# Side-chain changes in a nanobody against a bacterial DNA ligase family protein

The target was a bacterial protein annotated as containing an ATP-dependent DNA ligase family profile domain. The site combined a helical segment with neighbouring strands and loops. No assay was performed: all structures and effects on binding were model predictions.

Target sequence: MARKQQARPSGYVLFDVVYEDGTQTSNRKVPATELGGLDGDAPARTIIEDQDQKIAEMSGNRRSRIKSLARAGKAKVKAAS

Starting nanobody: QVQLVESGGGLVQAGGSLRLSCAASGRTSSISVMGWFRQAPGKEREFVAVVDSKYGPTDYAHSVKGRFTISRDNAKNTVYLQMNSLKPEDTAVYYCAVLQRFSPNSSREYWGQGTQVTVSS

Folding the sequences together gives this model.
């Protein structure tokens, strides 16, 4: 077997997104390679906004601004216990 | 340059199903989204469905949600539209479209020639 990760995609981190208008999308893929830098997950917002813009250019249905995003597939941080 | 070839249209009875295909060829790198539009006689072309070619997010026109499913096969640069529970009002020419993005502010749209879908009552 060759080096780990060398023959496989580096993979994605999945995010759930809440928009200012209250709508949501889930399991949004962001390349894992974009997230290892000094800004942590901050690049995910820009990448997901770009995905939304490309969809909207074709659909005509623009998303409102992103209110929040969090990694999917784990228990979400709750505001209250 | 990208060439798009649609297939799968035809005549079907209401309640039936059809699956449309659209194969992209040529310089297919940087295709960012692929989708379907339709145009009935005397009406403006309307959006039907779109899928991100890399990441998977989709969107649908309200009139087709729950009945139509868009999907892709990136190995073949092909997008599909599975159309179930067809109604006479779905009768239209269906067009494949792609958005190809080369840079943050440079993109091009490509359109197929269309395939006729006719739903009889």
């Amino acid at each position: 077997m060759a080096r780990k990760q060398q023959a496989r995609p580096s993979g994605y981190v999945l995010f759930d997104v809440v928009y200012e208008d209250g709508t949501q999308t889930s399991n949004r893929k962001v390349p894992a390679t974009e997230l290892g830098g000094l800004d942590g997950d901050a690049p995910a917002r820009t990448i997901i906004e770009d995905q939304d813009q490309k969809i909207a250019e074709m659909s005509g249905n623009r998303r409102s601004r992103i209110k929040s995003l969090a990694r999917a597939g784990k228990a979400k941080v709750k505001a209250a216990s | 340059q990208v060439q798009l070839v649609e297939s799968g249209g035809g005549l079907v009875q209401a309640g039936g199903s059809l699956r449309l295909s659209c194969a992209a060829s040529g310089r297919t790198s940087s295709i960012s989204v692929m989708g379907w539009f339709r145009q009935a006689p005397g009406k403006e072309r309307e959006f039907v469905a779109v899928v991100d070619s890399k990441y998977g997010p989709t969107d649908y026109a309200h009139s087709v949600k729950g009945r139509f499913t868009i999907s892709r096969d990136n190995a073949k640069n092909t997008v599909y539209l599975q159309m179930n529970s067809l109604k006479p009002e779905d009768t239209a020419v269906y067009y494949c479209a792609v958005l190809q993005r080369f840079s943050p502010n440079s993109s091009r749209e490509y359109w197929g020639q269309g395939t006729q879908v006719t739903v009889s009552s």

Residues are numbered sequentially along each chain, not by an antibody scheme. Each variant was compared with the baseline, the best design up to that point.

## 1. L99I

The binder was changed by L99I, and predicted binding was enhanced. In CDR3, L99 had packed against target E57, whereas I99 also reached target M58, probably helped by its different branching. Binder R72 also no longer lay near the like-charged target K29. This variant became the baseline.

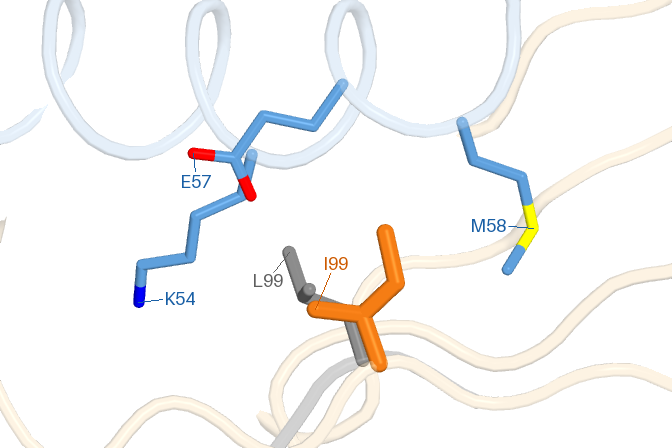
L99I beside target K54, E57 and M58, with the old side chain gray, the new one orange and target residues blue. Throughout, dashed lines are the polar contacts of just the one model drawn; a bond that most other predictions lack is treated as absent in the text.

## 2. M34Y

M34Y in CDR1 was expected to leave affinity intact. Both methionine and tyrosine only grazed target M58, so the ring apparently added nothing useful. M34 was retained.

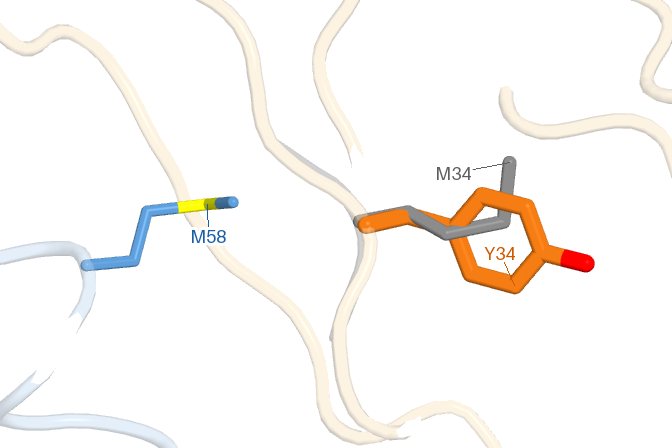
M34Y beside target M58.

## 3. V33A

Variant V33A behaved in the model as a severely compromised binder. V33 in CDR1 had rested against target K54, I55 and M58, but the variant could not be placed reliably. Removing two methyl groups probably left this nonpolar contact underfilled. V33 was kept.

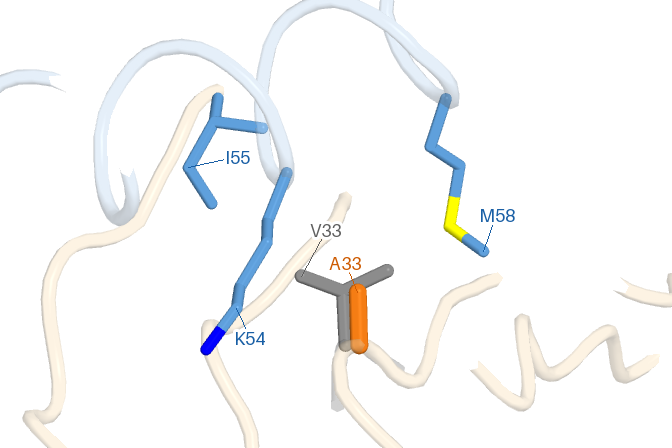
V33A beside target K54, I55 and M58.

## 4. D52S and V98A

For D52S with V98A, the predicted verdict was a greatly impaired binder. Binder D52 in CDR2 had lightly touched target Q51, K54 and I55, and V98 in CDR3 had brushed target M58. No dependable pose emerged. Such marginal contacts did not explain the loss, and both changes were discarded.

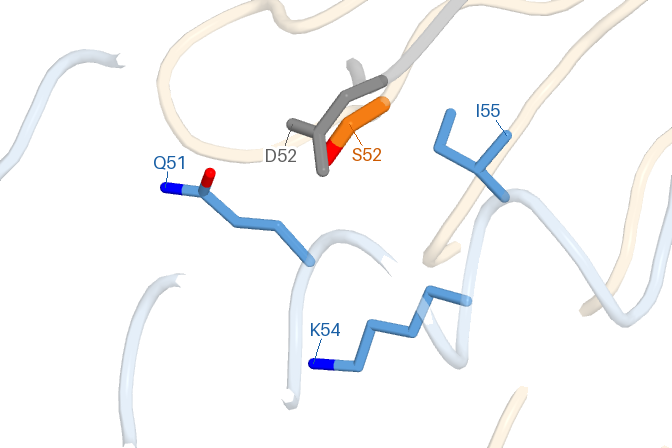
D52S beside target Q51, K54 and I55.

## 5. D59Y

The change D59Y led to a large impairment of predicted binding. D59 in CDR2 had packed on target I55 and hydrogen-bonded to target N61. The variant's pose was uncertain, perhaps because a bulky ring could not replace a short polar group beside this loop. D59 stayed.

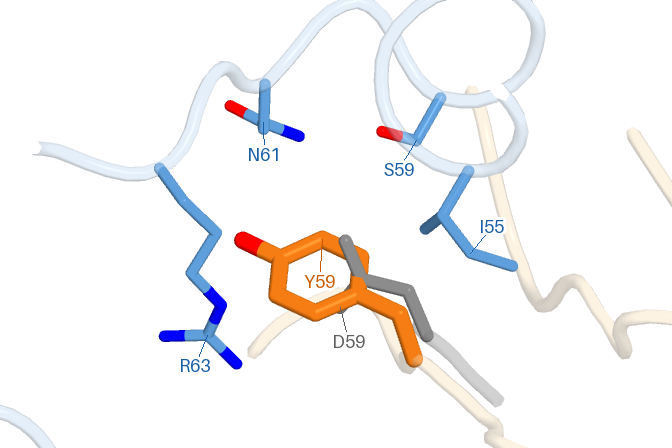
D59Y beside target I55, S59, N61 and R63.

## 6. G35F and Y55M

Together, G35F and Y55M were expected to lower affinity sharply. G35 in CDR1 had scarcely met target M58, while Y55 in CDR2 had lain against target Y12, K29, P31 and Q51. The model found no reliable arrangement. Crowding at binder position 35 or loss of the ring at 55 could have been responsible. Neither change was kept.

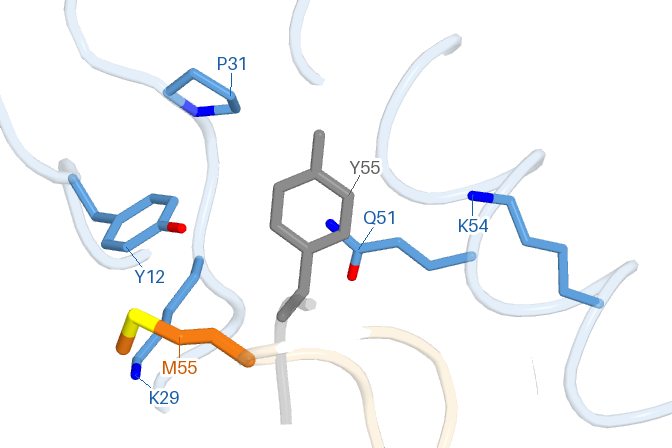
Y55M, overlaid on the baseline pose, beside target Y12, K29, P31, Q51 and K54.

## 7. E109R

Variant E109R was modelled as an improved binder. E109 in CDR3 had made no stable target contact, whereas R109 hydrogen-bonded to the backbone of target E57. Binder S107 also gained a hydrogen bond to that glutamate, although framework F47 lost contact with target M58. A long, positive hydrogen-bond donor plausibly suited this acidic spot. The change was carried forward.

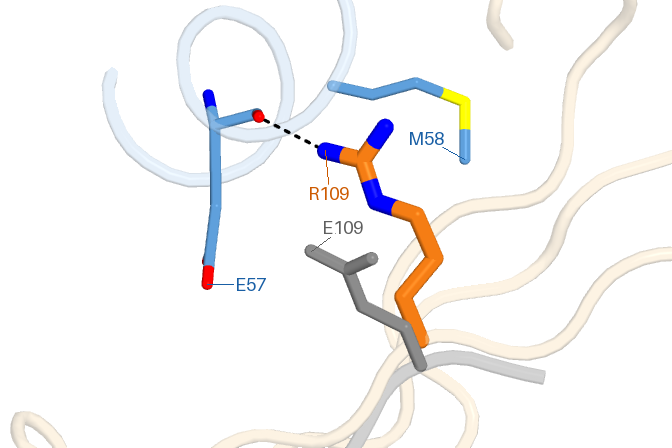
E109R beside target E57 and M58.

## 8. V33M

For V33M, the computed verdict was a strongly impaired binder. M33 contacted target K54, I55 and M58 as valine had, but the bond from binder S107 to target E57 disappeared. This hardly accounted for so large a drop. Alongside V33A, it suggested a need for valine's compact, branched shape, and V33 remained.

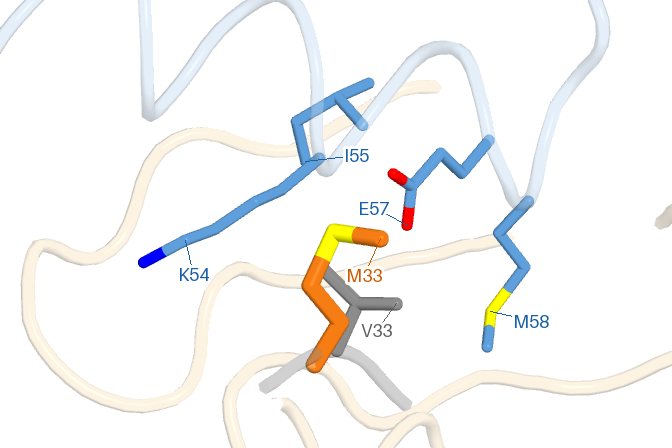
V33M beside target K54, I55, E57 and M58.

## 9. P57Y

The change P57Y had no net effect on predicted binding. In CDR2, P57 had packed on target R28 and Q51; Y57 kept R28 and exchanged Q51 for I55. Binder D52 lost a salt bridge to target K54, possibly offsetting any benefit. The baseline was unchanged.

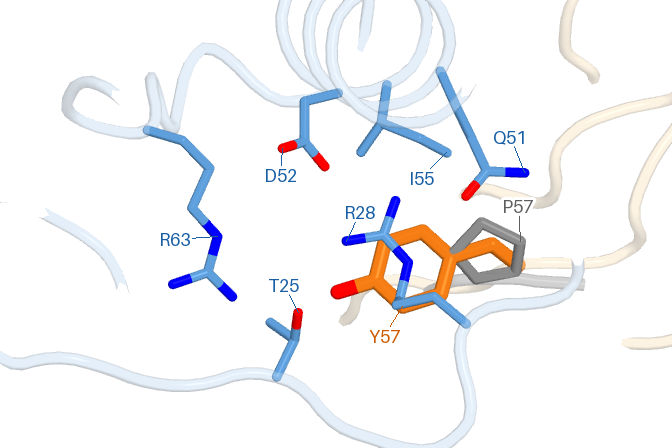
P57Y beside target R28, Q51, I55 and R63.

## 10. Y55F and P57E

Y55F with P57E was expected to raise affinity. F55 kept tyrosine's contacts with target Y12, P31 and Q51 and added K29. Binder E57 packed on target I55 and formed salt bridges with target R28 and R63, despite lying near the acidic target D52. The backbone of binder T58 gained a hydrogen bond to target R63.

Binder R101 switched its salt bridge from target D50 to target E57 and left the vicinity of the like-charged target K54, while binder D52 lost its bridge to that lysine. Ring packing and charge pairing could both have contributed, and both changes entered the baseline.

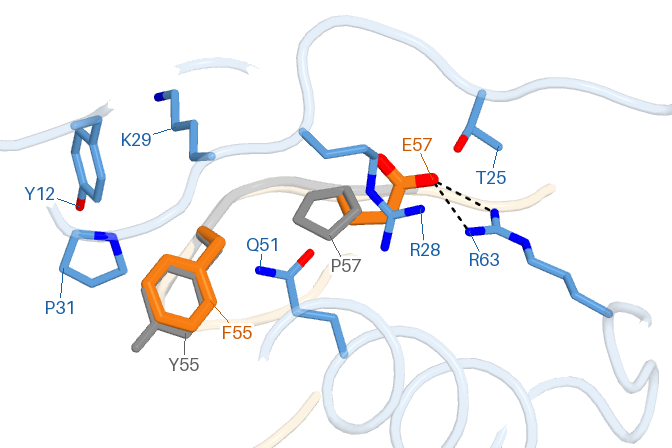
Y55F and P57E beside target Y12, R28, K29, P31, Q51 and R63.

## 11. E57N

Binder variant E57N behaved in the model as equivalent to the baseline. N57 replaced both salt bridges with hydrogen bonds to target R28 and Q51 and still packed on target I55, while binder T58 lost its bond to target R63. A negative charge therefore appeared dispensable here. The binder kept E57.

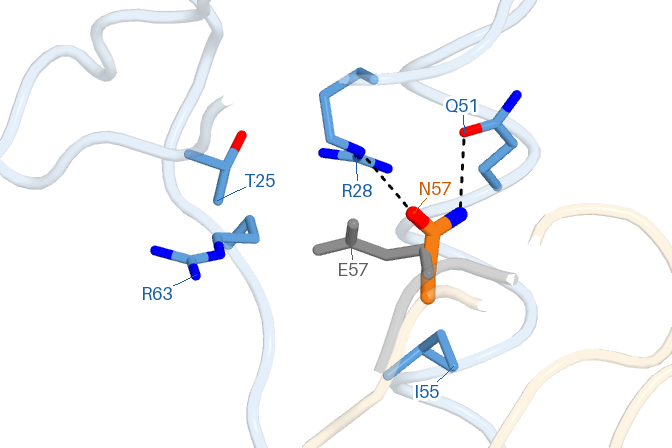
Binder E57N beside target R28, Q51, I55 and R63.

## 12. V50F and A97M

For V50F with A97M, the predicted verdict was a much poorer binder. V50 in CDR2 had packed on target I55 and M58, and A97 in CDR3 had just reached target M58. No trustworthy pose was obtained. Either enlargement could have crowded the helix, and both were dropped.

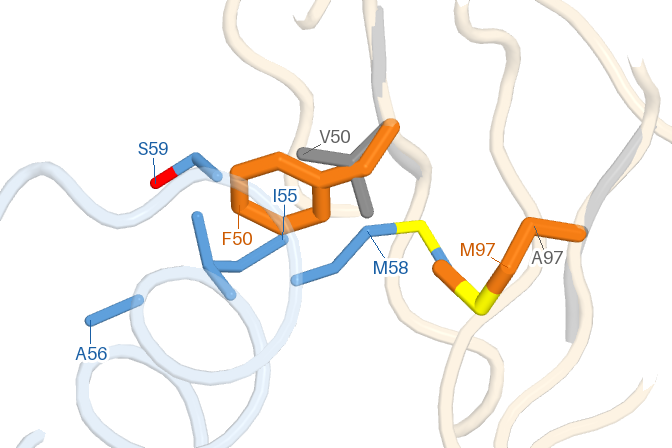
V50F and A97M, overlaid on the baseline pose, beside target I55, M58 and S59.

## 13. E57D and R101Q

The binder was changed by E57D and R101Q, and predicted binding was impaired. The shorter D57 preserved both arginine salt bridges but no longer packed on target I55 or R63. Q101 in CDR3 lost the salt bridge to target E57 and only skimmed that residue and target K54. Either loss could have mattered, and the baseline stood.

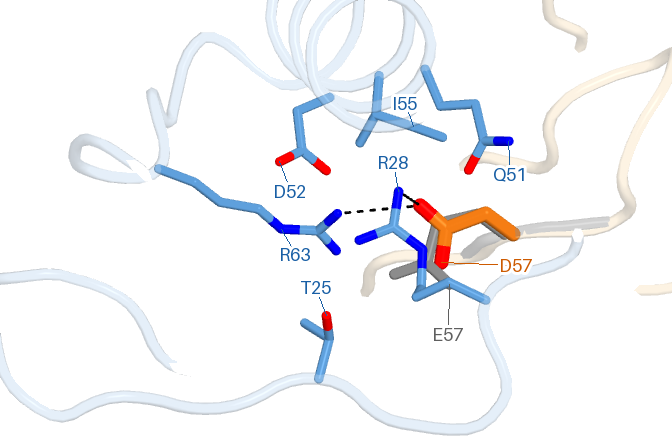
Binder E57D beside target R28, I55 and R63.

## 14. I99V and R101V

I99V with R101V was expected to lower affinity. V99 gave up packing on target E57 and only brushed M58, while V101 made no lasting contact. The salt bridge from binder position 101 and the hydrogen bond from binder S107, both to target E57, were lost. The shorter side chains probably lacked reach, though their effects were not separated. Neither was adopted.

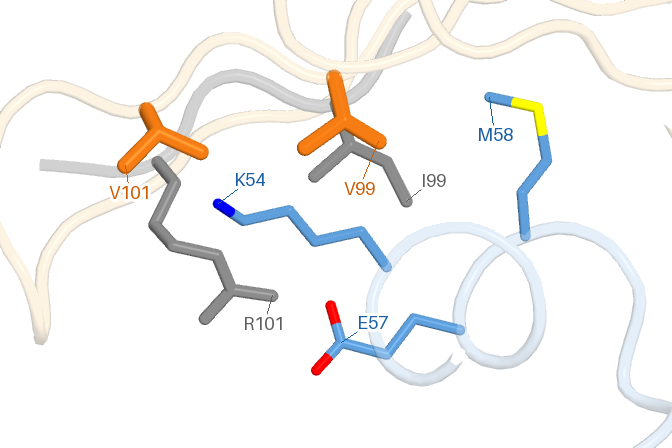
I99V and R101V beside target K54, E57 and M58.

## 15. D52L

Variant D52L was modelled as a better binder. Binder D52 had only grazed target K54 and I55, whereas L52 packed against both and against Q51. Binder A97 also settled against target M58. Leucine probably suited the isoleucine and the lysine's hydrocarbon stem better than a carboxylate did. This became the baseline.

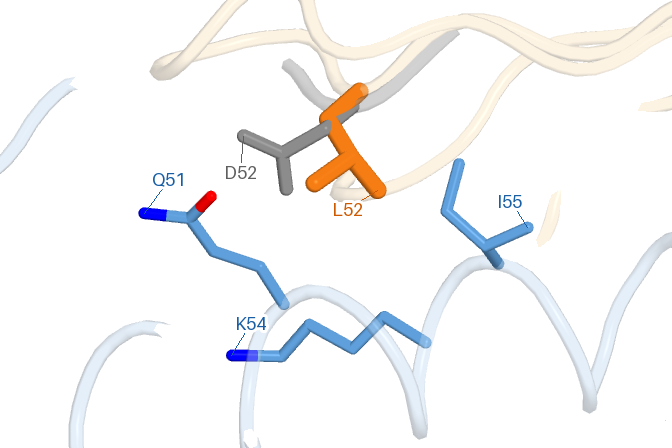
Binder D52L beside target Q51, K54 and I55.

## 16. L52W and F55L

For L52W with F55L, the computed verdict was a severely impaired binder. W52 contacted the same residues as leucine, but L55 lost target Y12 and Q51, keeping only K29 and P31. Binder E57 and T58 lost their contacts with target R63, and binder R101 approached the like-charged target K54. Tryptophan's bulk, the missing ring at 55, or both may have shifted CDR2. Both changes were discarded.

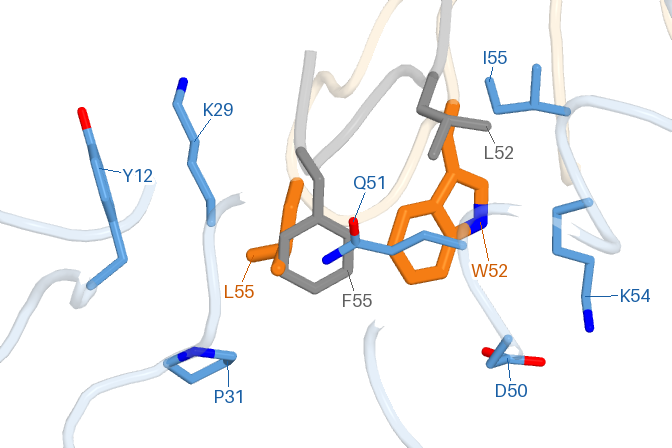
L52W and F55L beside target Y12, K29, P31, Q51, K54 and I55.

## Final design and target preferences

The best design was variant 15, carrying D52L, Y55F, P57E, L99I and E109R. It was predicted to bind far better than the starting nanobody, with a confidently modelled interface.

Final sequence: QVQLVESGGGLVQAGGSLRLSCAASGRTSSISVMGWFRQAPGKEREFVAVVLSKFGETDYAHSVKGRFTISRDNAKNTVYLQMNSLKPEDTAVYYCAVIQRFSPNSSRRYWGQGTQVTVSS

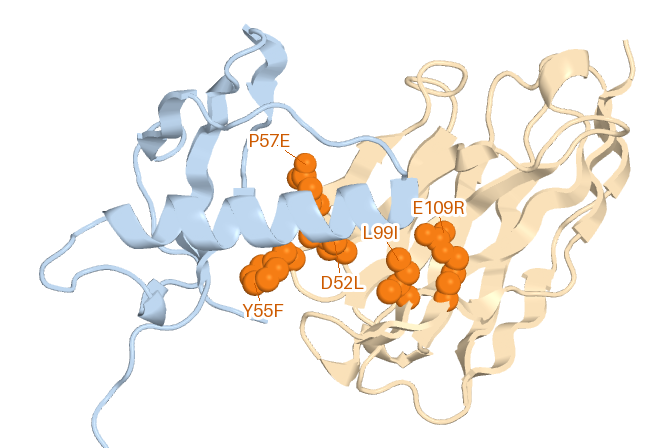
The final complex, with the target pale blue, the binder pale orange and side chains differing from the start as orange spheres.

The predictions favored closely fitted nonpolar side chains around target K54, I55 and M58, supplied by binder V33, V50, L52, A97 and I99, with framework F37 and F47 covering target M58 and S59. An aromatic ring at binder position 55 appeared to suit the patch around target Y12 and P31, although it was only removed in paired changes.

Polar contacts flanked this core. Target E57 was met by hydrogen-bond donors and positive charge from binder R101, S107 and R109. Target R28 and R63 paired with binder E57, where asparagine served about equally well, and binder D59 ended in a salt bridge with target R63.

The predictions argued against alanine or methionine at binder position 33 and tyrosine at 59. With less certainty about the individual changes, they also disfavored added bulk at binder positions 35, 50 and 97, tryptophan at 52, and shorter side chains at 99 and 101.